Designing a minibinder against the molybdopterin synthase sulfur carrier subunit

The target is the molybdopterin synthase sulfur carrier subunit from jawed vertebrates, with this sequence: HFPRCPGSRDRRDVSVLYFARSAELAGLRCETLSVPREITSLQLWEEIVKVHPRLAVIRDQVVFAVRQEYVLLGDQVLVLQPGDEVAIIPPISGG

The starting binder has 63 residues: PSKSSLSEDQYEAISYLIRIIKRQPENYNELKPYFISLAKNDPELYKELMSELEDIKKEILAR

Computed backbone of the complex, before any changes:
Amino acid sequence: HFPRCPGSRDRRDVSVLYFARSAELAGLRCETLSVPREITSLQLWEEIVKVHPRLAVIRDQVVFAVRQEYVLLGDQVLVLQPGDEVAIIPPISGG
Amino acid sequence: PSKSSLSEDQYEAISYLIRIIKRQPENYNELKPYFISLAKNDPELYKELMSELEDIKKEILAR
Repeated sequence: HFPRCPGSRDRRDVSVLYFARSAELAGLRCETLSVPREITSLQLWEEIVKVHPRLAVIRDQVVFAVRQEYVLLGDQVLVLQPGDEVAIIPPISGG
Repeated sequence: PSKSSLSEDQYEAISYLIRIIKRQPENYNELKPYFISLAKNDPELYKELMSELEDIKKEILAR
């Protein structure tokens, strides 16, 4: 009998969606990331930026959403479930 | 909804944002700068969204 590692219970696979400018900065439109199960919204953003450093340029303008609910980047603690959806909605630019 | 100067990718982003606001209409003020950008790039979609949000506020107050 081989139970999962304790780390797998501490982390969740979430779907991260990137749109328009976010997708350009990340280089893809969707991926699955393994992130801590309990994490602040700012820490979750920082985990994503670790993977895609160029996203840092839109931090102050981004709409950050979890499970289709707006989340202010800060100390708000999130409890993530497997398959939760995280959306990085960039500012509309170029006009 | 009608499209104008927005790319398909930008339209997807706006569609997702509309769903967020319909779930949490009280967050409009925090998202207002995004909609000001939208008004510049697609005024017809902006008008449709603002009408939708106004109707949602009226429905909440009518309860």

The site centres on the target's strands, where F19, V63, A65, A87 and I89 offer a nonpolar surface beside E85. Target loops add A20 and R29, the stretch Q68, E69 and Y70, and the stretch P90, P91 and I92. The binder meets this surface with its first two helices and the loop between them. All structures and outcomes here are model predictions, and none comes from an experiment. Each mutant is made from and compared with the baseline, the best design up to that point.

1. What happens with K40H, on the binder's second helix? Predicted affinity is essentially unchanged. Neither lysine nor histidine makes a lasting contact with the target here, so there seems to be little at stake. The hydrogen bond from binder Q24 to the backbone of target Y70 drops out without evident cost, and the starting design remains the baseline.

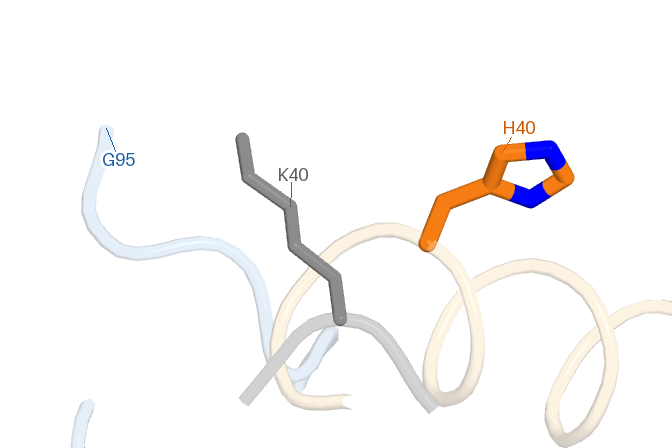
K40H is shown near target G95, with the old side chain gray, the new one orange and the target blue. In every panel, a dashed line is a polar contact in that particular model; the text follows the consensus of the predictions, so the two can differ.

2. What about S37E+K40I, both on the second helix? Again, no real change in affinity is expected. Binder S37 rests against target I92 and hydrogen-bonds to its backbone, whereas glutamate only grazes it. Position 40 stays out of contact, and the salt bridge between binder R23 and target E69 is lost. The contacts do not explain why these losses are tolerated, and neither edit is kept.

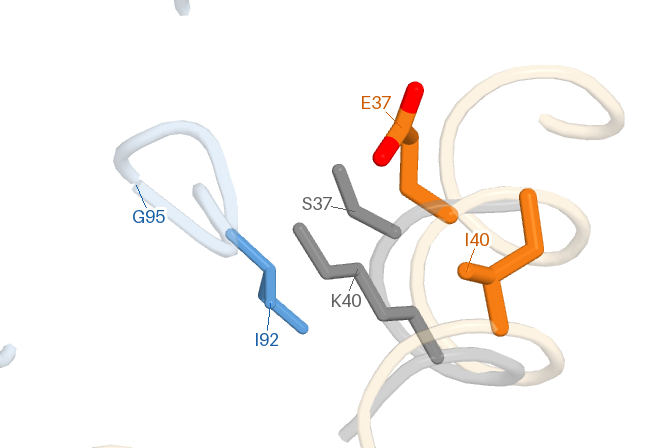
S37E+K40I is shown with target I92 and G95.

3. Does L31I, which moves a side-chain branch on the second helix, make a difference? The mutant is predicted to bind about as well as the baseline. Leucine touches target V63 and Y70, while isoleucine reaches only Y70. Keeping a nonpolar group against that ring may be enough, but with nothing gained, L31 stays.

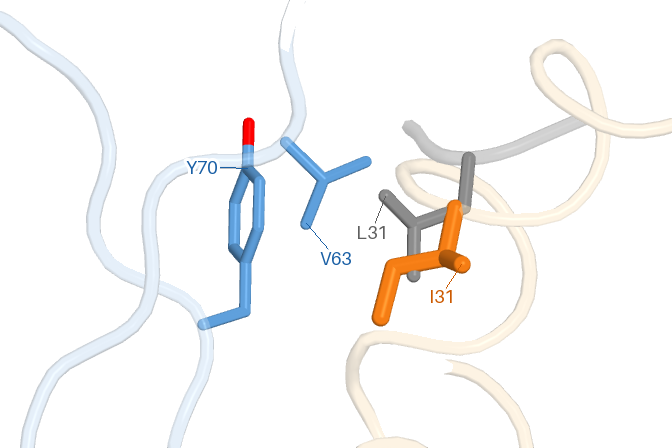
L31I is shown with target V63 and Y70.

4. How does D9N+L38Y fare, with an edit on each of the first two helices? It is expected to enhance affinity. Binder D9 touches target A20 and forms a salt bridge with R29. Asparagine gives up the charge pairing but hydrogen-bonds to the backbone of target Y18 and A20 while lying against F19 and R29. At binder position 38, leucine meets only target I92; tyrosine also reaches A20 and I89 and hydrogen-bonds to the backbone of P90. Both new side chains can donate hydrogen bonds, as the old ones cannot, so either could be responsible. The pair is carried forward as the new baseline.

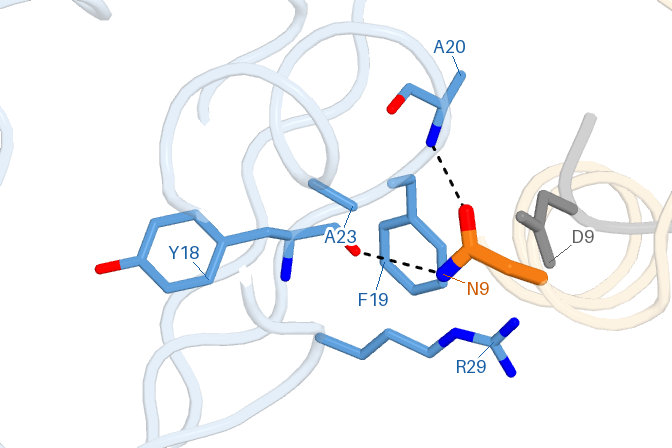
D9N is shown with target Y18, F19, A20, A23 and R29.

5. What does a larger ring do in Y38W? It brings a large predicted loss. Tryptophan still contacts target I89, P91 and I92, but loses A20 and the hydrogen bond to the P90 backbone. Binder N9 also loses its bond to target Y18. The bulkier ring, lacking tyrosine's hydroxyl, probably shifts how the binder sits, and Y38 is retained.

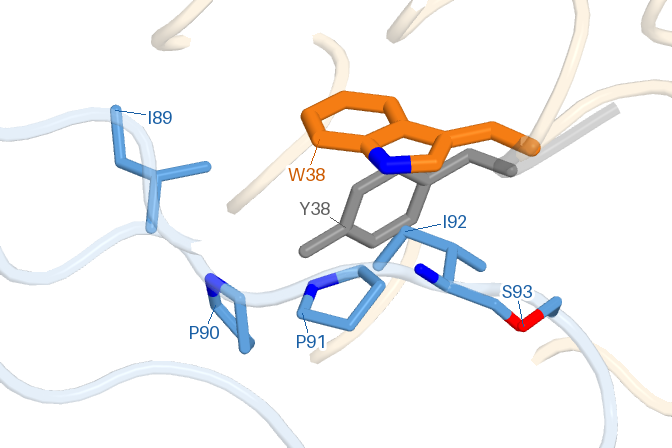
Y38W is shown with target I89, P90, P91, I92 and S93, with the old binder laid onto the new pose.

6. And S37M, one position earlier? This mutant is expected to be a weaker binder and is set aside. Serine fits against target P91 and I92 and bonds to the I92 backbone, while methionine merely brushes I92. The lost hydrogen bond may matter in this baseline, although the earlier mutant containing S37E gives it up without a predicted penalty.

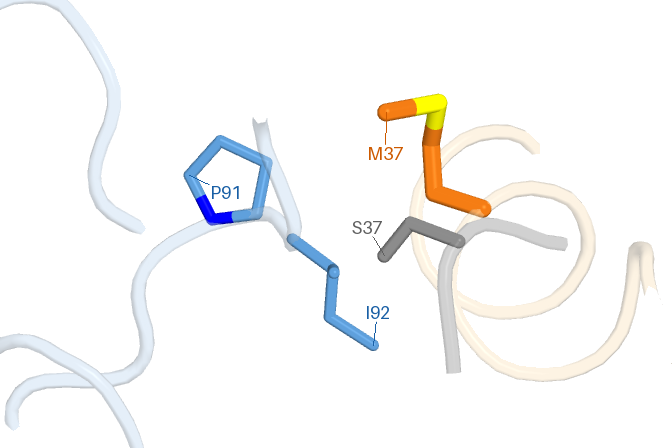
S37M is shown with target P91 and I92.

7. Does K40R, one positive side chain for another, change anything? Predicted affinity holds level, and the baseline stands. Lysine now makes glancing contact with target I92, S93 and G94, and arginine does so with I92 alone. Such marginal contacts fit a position that has tolerated each substitution tried.

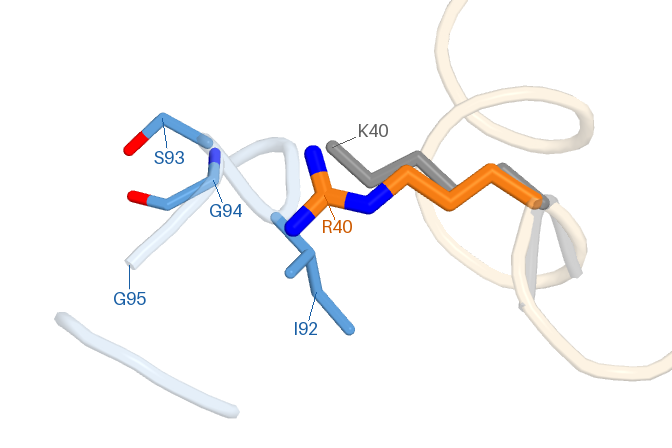
K40R is shown with target I92, S93, G94 and G95.

8. What follows from L61A, near the end of the binder's third helix? There is no appreciable predicted gain or loss. Neither residue engages the target, and the binder apparently manages without this leucine's bulk. The edit is not carried forward.

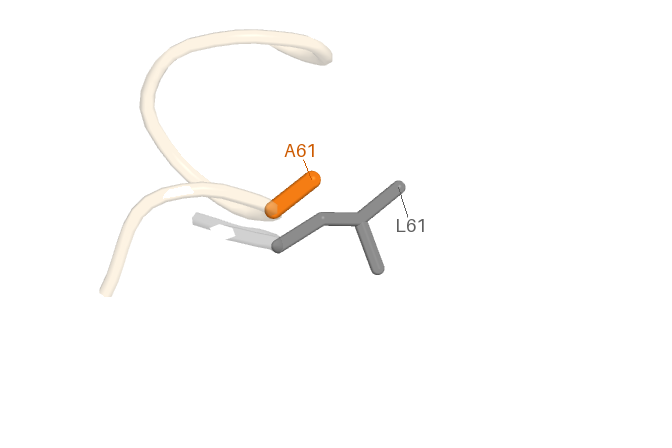
L61A is shown with no target residue close enough to draw.

9. How do the branched side chains of Y16I+S37V suit the site? They are expected to reduce affinity sharply. On the first helix, binder Y16 spans target L17, F19, Q68, A87 and I89 and hydrogen-bonds to E85. Isoleucine keeps only F19, A87 and I89. Valine at binder position 37 still touches target I92 but loses P91 and the backbone hydrogen bond. A new bond from binder R19 to target Q68 evidently does not compensate. Losing the broad ring and both hydroxyls is a plausible cause, though the edits' shares cannot be separated, and both are dropped.

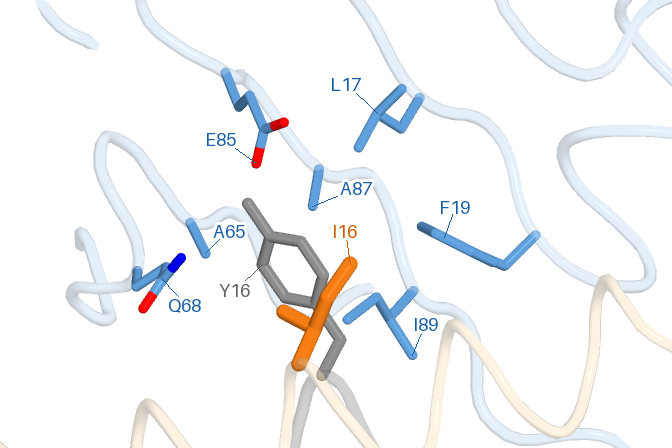
Y16I is shown with target L17, F19, A65, Q68, E85, A87 and I89.

10. What does Q24V do in the loop after the binder's first helix? The result is a predicted loss. Glutamine lies along target E69 and Y70 and hydrogen-bonds to the Y70 backbone. Valine, shorter and nonpolar, hardly reaches E69, and the salt bridge from binder R23 to that residue disappears too. This edge of the site seems to suit a longer polar side chain, and Q24 stays.

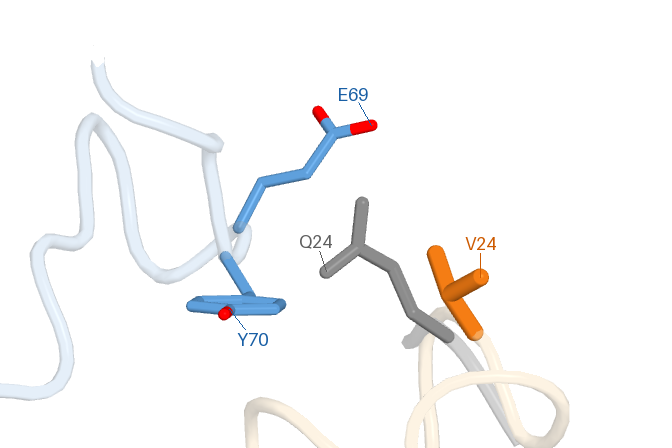
Q24V is shown with target E69 and Y70.

11. What if Y34F removes a hydroxyl from the second helix? Affinity is expected to stay much the same. The hydrogen bond to the backbone of target Q61 goes, but phenylalanine preserves the contacts with Q61, V62, V63, P90 and P91. The ring therefore appears to do most of the work here. The baseline keeps its tyrosine.

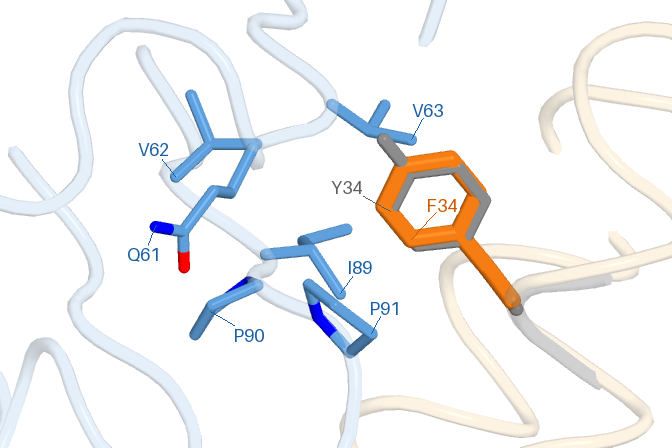
Y34F is shown with target Q61, V62, V63, I89, P90 and P91.

12. Further along that helix, what comes of N41K? The mutant is expected to be a much stronger binder. In the baseline, asparagine has no persistent target contact, whereas lysine settles against target I92. Its long hydrocarbon stem may cover the isoleucine while leaving the charge in water. Binder L17 meanwhile loses touch with target V63, so the contacts only partly account for the size of the predicted gain. N41K joins D9N+L38Y in the baseline.

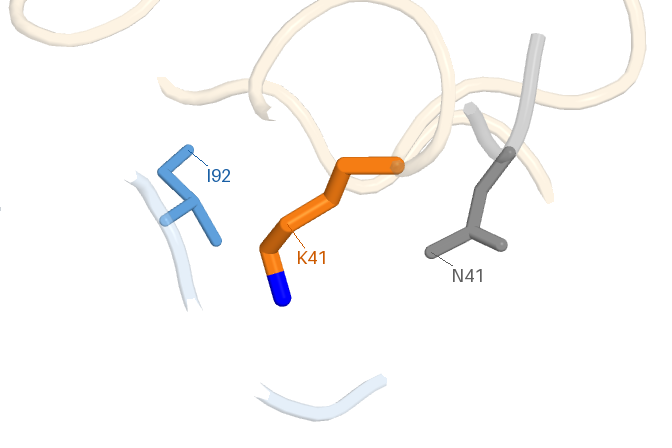
N41K is shown with target I92.

13. Where does K22R+N27V lead, with edits in the first helix and the following loop? It leads to a large predicted loss, and neither edit is kept. Binder position 22 is out of contact before and after, position 27 touches target Y70 either way, and binder L17 regains target V63. These contacts do not explain the result. One possibility is that valine suits the loop poorly, since asparagine can adopt backbone shapes that valine resists.

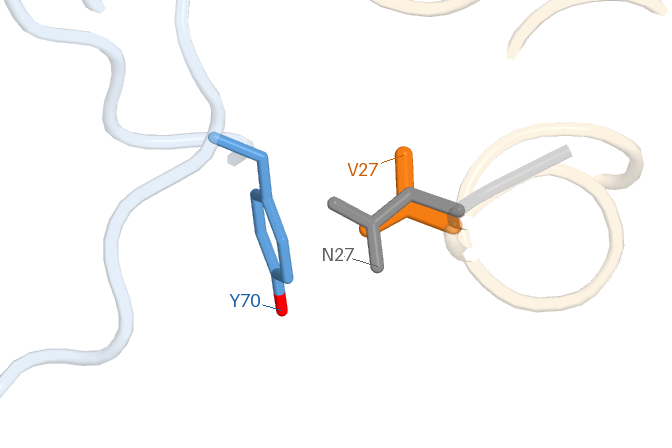
N27V is shown with target Y70.

14. What happens when Y34L+Y38I makes two aromatic positions on the second helix aliphatic? Predicted affinity falls steeply. Leucine at 34 retains only target P91, giving up Q61, V62, V63 and P90, and isoleucine at 38 retains only target I92. The tyrosines' hydrogen bonds to the target backbone vanish, and binder K41 comes away from target I92. A new salt bridge from binder E12 to target R29 does not rescue the mutant. The smaller side chains probably leave this surface poorly covered, though neither edit is tested alone. Both tyrosines stay.

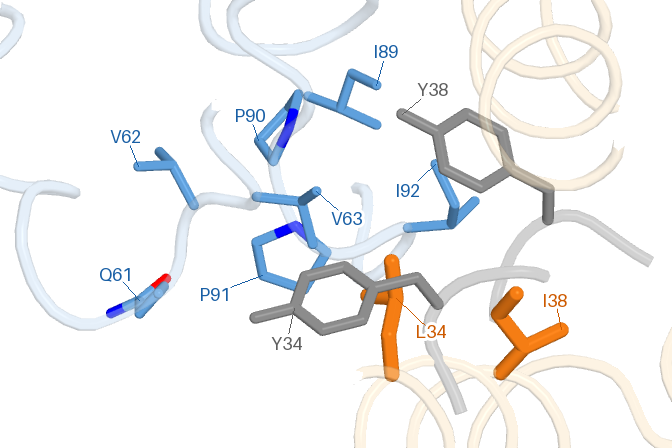
Y34L+Y38I is shown with target Q61, V62, V63, I89, P90, P91 and I92.

15. How about Q10E+E30N, which adds a negative charge to the first helix and removes one from the second? The pair is expected to reduce affinity and is not adopted. Binder position 10 touches target I92 as either residue. Position 30 stays against target Y70 but no longer hydrogen-bonds to it. The cost could come from that missing bond, from placing an acid beside nonpolar I92, or from both.

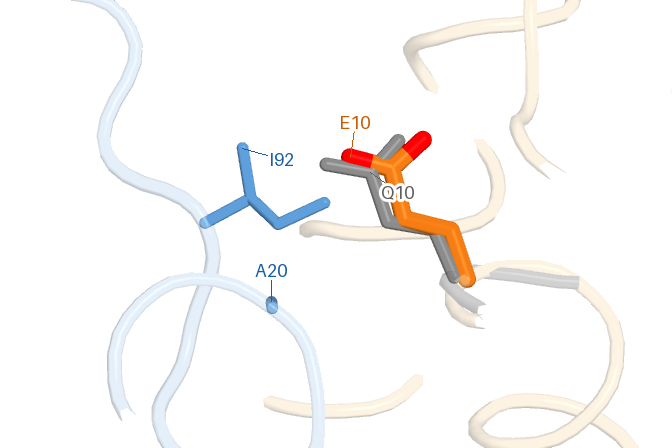
Q10E is shown with target A20 and I92.

16. What does the charge reversal E26K do in the binder's loop? It gives a predicted loss, so E26 remains. Neither residue holds a contact with the target, and the only gain, binder Y38 against target P90, offers no explanation. An effect on the loop's shape or on longer-range electrostatics is possible.

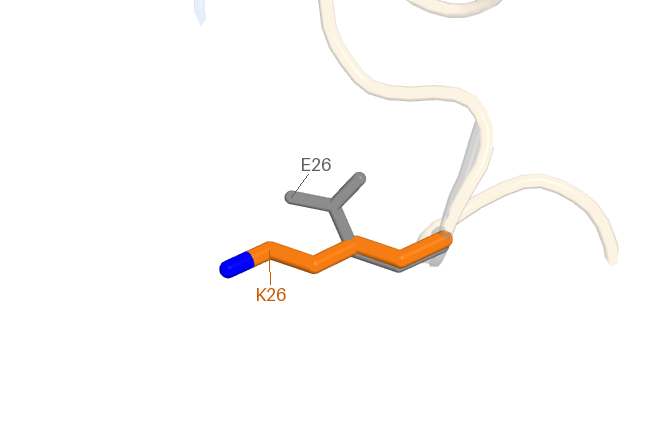
E26K is shown with no target residue near enough to draw.

17. And Q10E+S15M, both on the first helix? This mutant is expected to be a weaker binder, leaving the baseline in place. Glutamate keeps the contact with target I92, binder position 15 stays off the interface, and binder L17 regains target V63, so the contacts show no clear cause. Q10E is shared by two mutants with predicted losses, which makes it a suspect, but each time it has a partner edit.

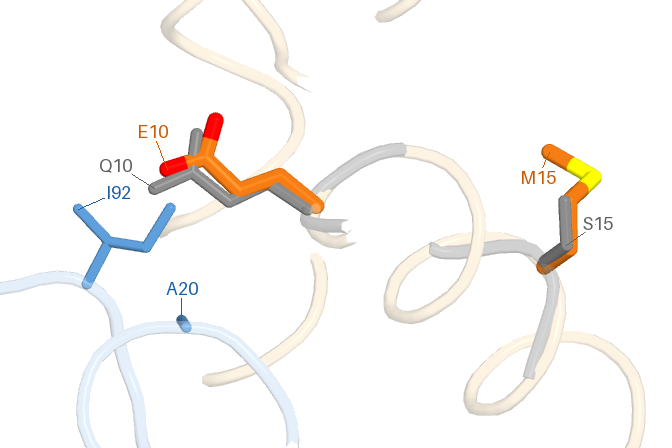
Q10E+S15M is shown with target A20 and I92.

18. What is the effect of I60A, on the third helix? It is expected to reduce affinity greatly and is discarded. Neither isoleucine nor alanine has a lasting target contact, so the interface gives no explanation. I60 may help hold the binder's helices together in a way that its neighbour L61, which tolerates alanine, does not.

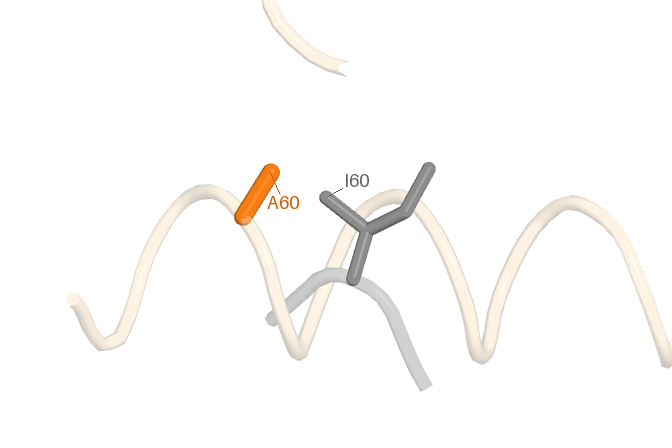
I60A is shown with no target residue within drawing range.

19. What does K22R do by itself? Predicted affinity is about the same, and the baseline is unchanged. Neither lysine nor arginine engages the target from this first-helix position. That points to N27V, alone or in combination with K22R, as the source of the large predicted loss in mutant 13.

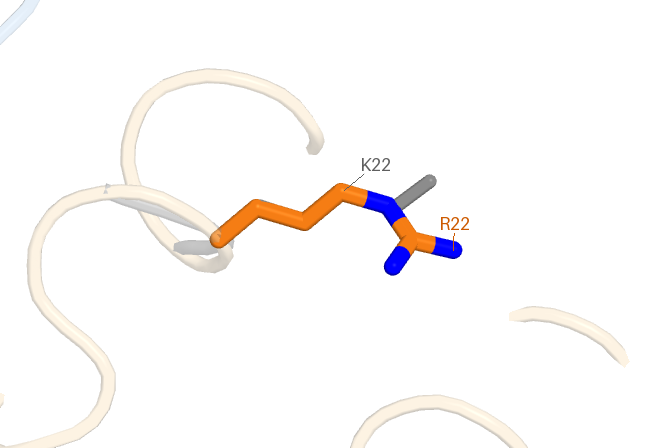
K22R is shown with no target residue close enough to appear.

The best design overall carries D9N+L38Y+N41K and is expected to be a much stronger binder than the start, with a confidently modelled interface. Its sequence is: PSKSSLSENQYEAISYLIRIIKRQPENYNELKPYFISYAKKDPELYKELMSELEDIKKEILAR

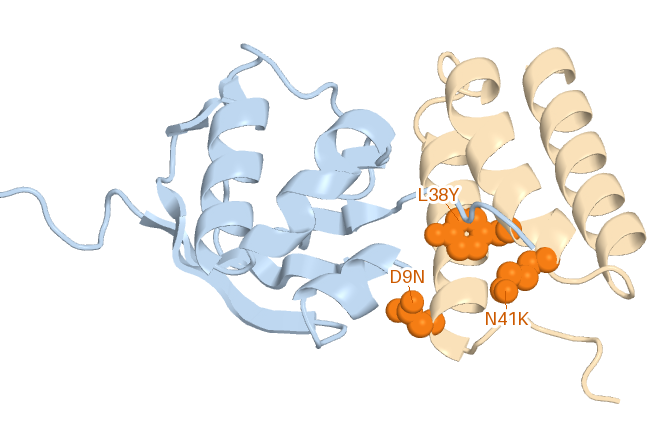
The final complex is shown with the target pale blue, the binder pale orange and the side chains of D9N+L38Y+N41K as orange spheres.

What, then, does this target want from a binder? The predictions favor aromatic rings spread across its nonpolar surface: binder Y16 over target F19, A87 and I89 with a hydrogen bond to E85, tyrosine or phenylalanine at binder position 34 against target V63, P90 and P91, and binder Y38 against target I89 and I92 with a bond to the P90 backbone. They also favor lysine at binder position 41, long enough to reach target I92.

Around these, the favored design uses polar side chains to bond to the target's backbone: binder N9 to target Y18 and A20, binder Q24 to target Y70, and binder S37 to target I92. Binder positions 22, 31, 40 and 61 tolerate the substitutions tried.

The predictions argue against tryptophan at binder position 38, methionine at 37, and valine at 24 or probably 27. On the evidence of paired edits, they also disfavor trading the interface rings for smaller aliphatic groups, and possibly an acid at binder position 10 or the loss of E30. Finally, they favor keeping binder E26 and I60, since a residue can matter to predicted affinity without touching the target.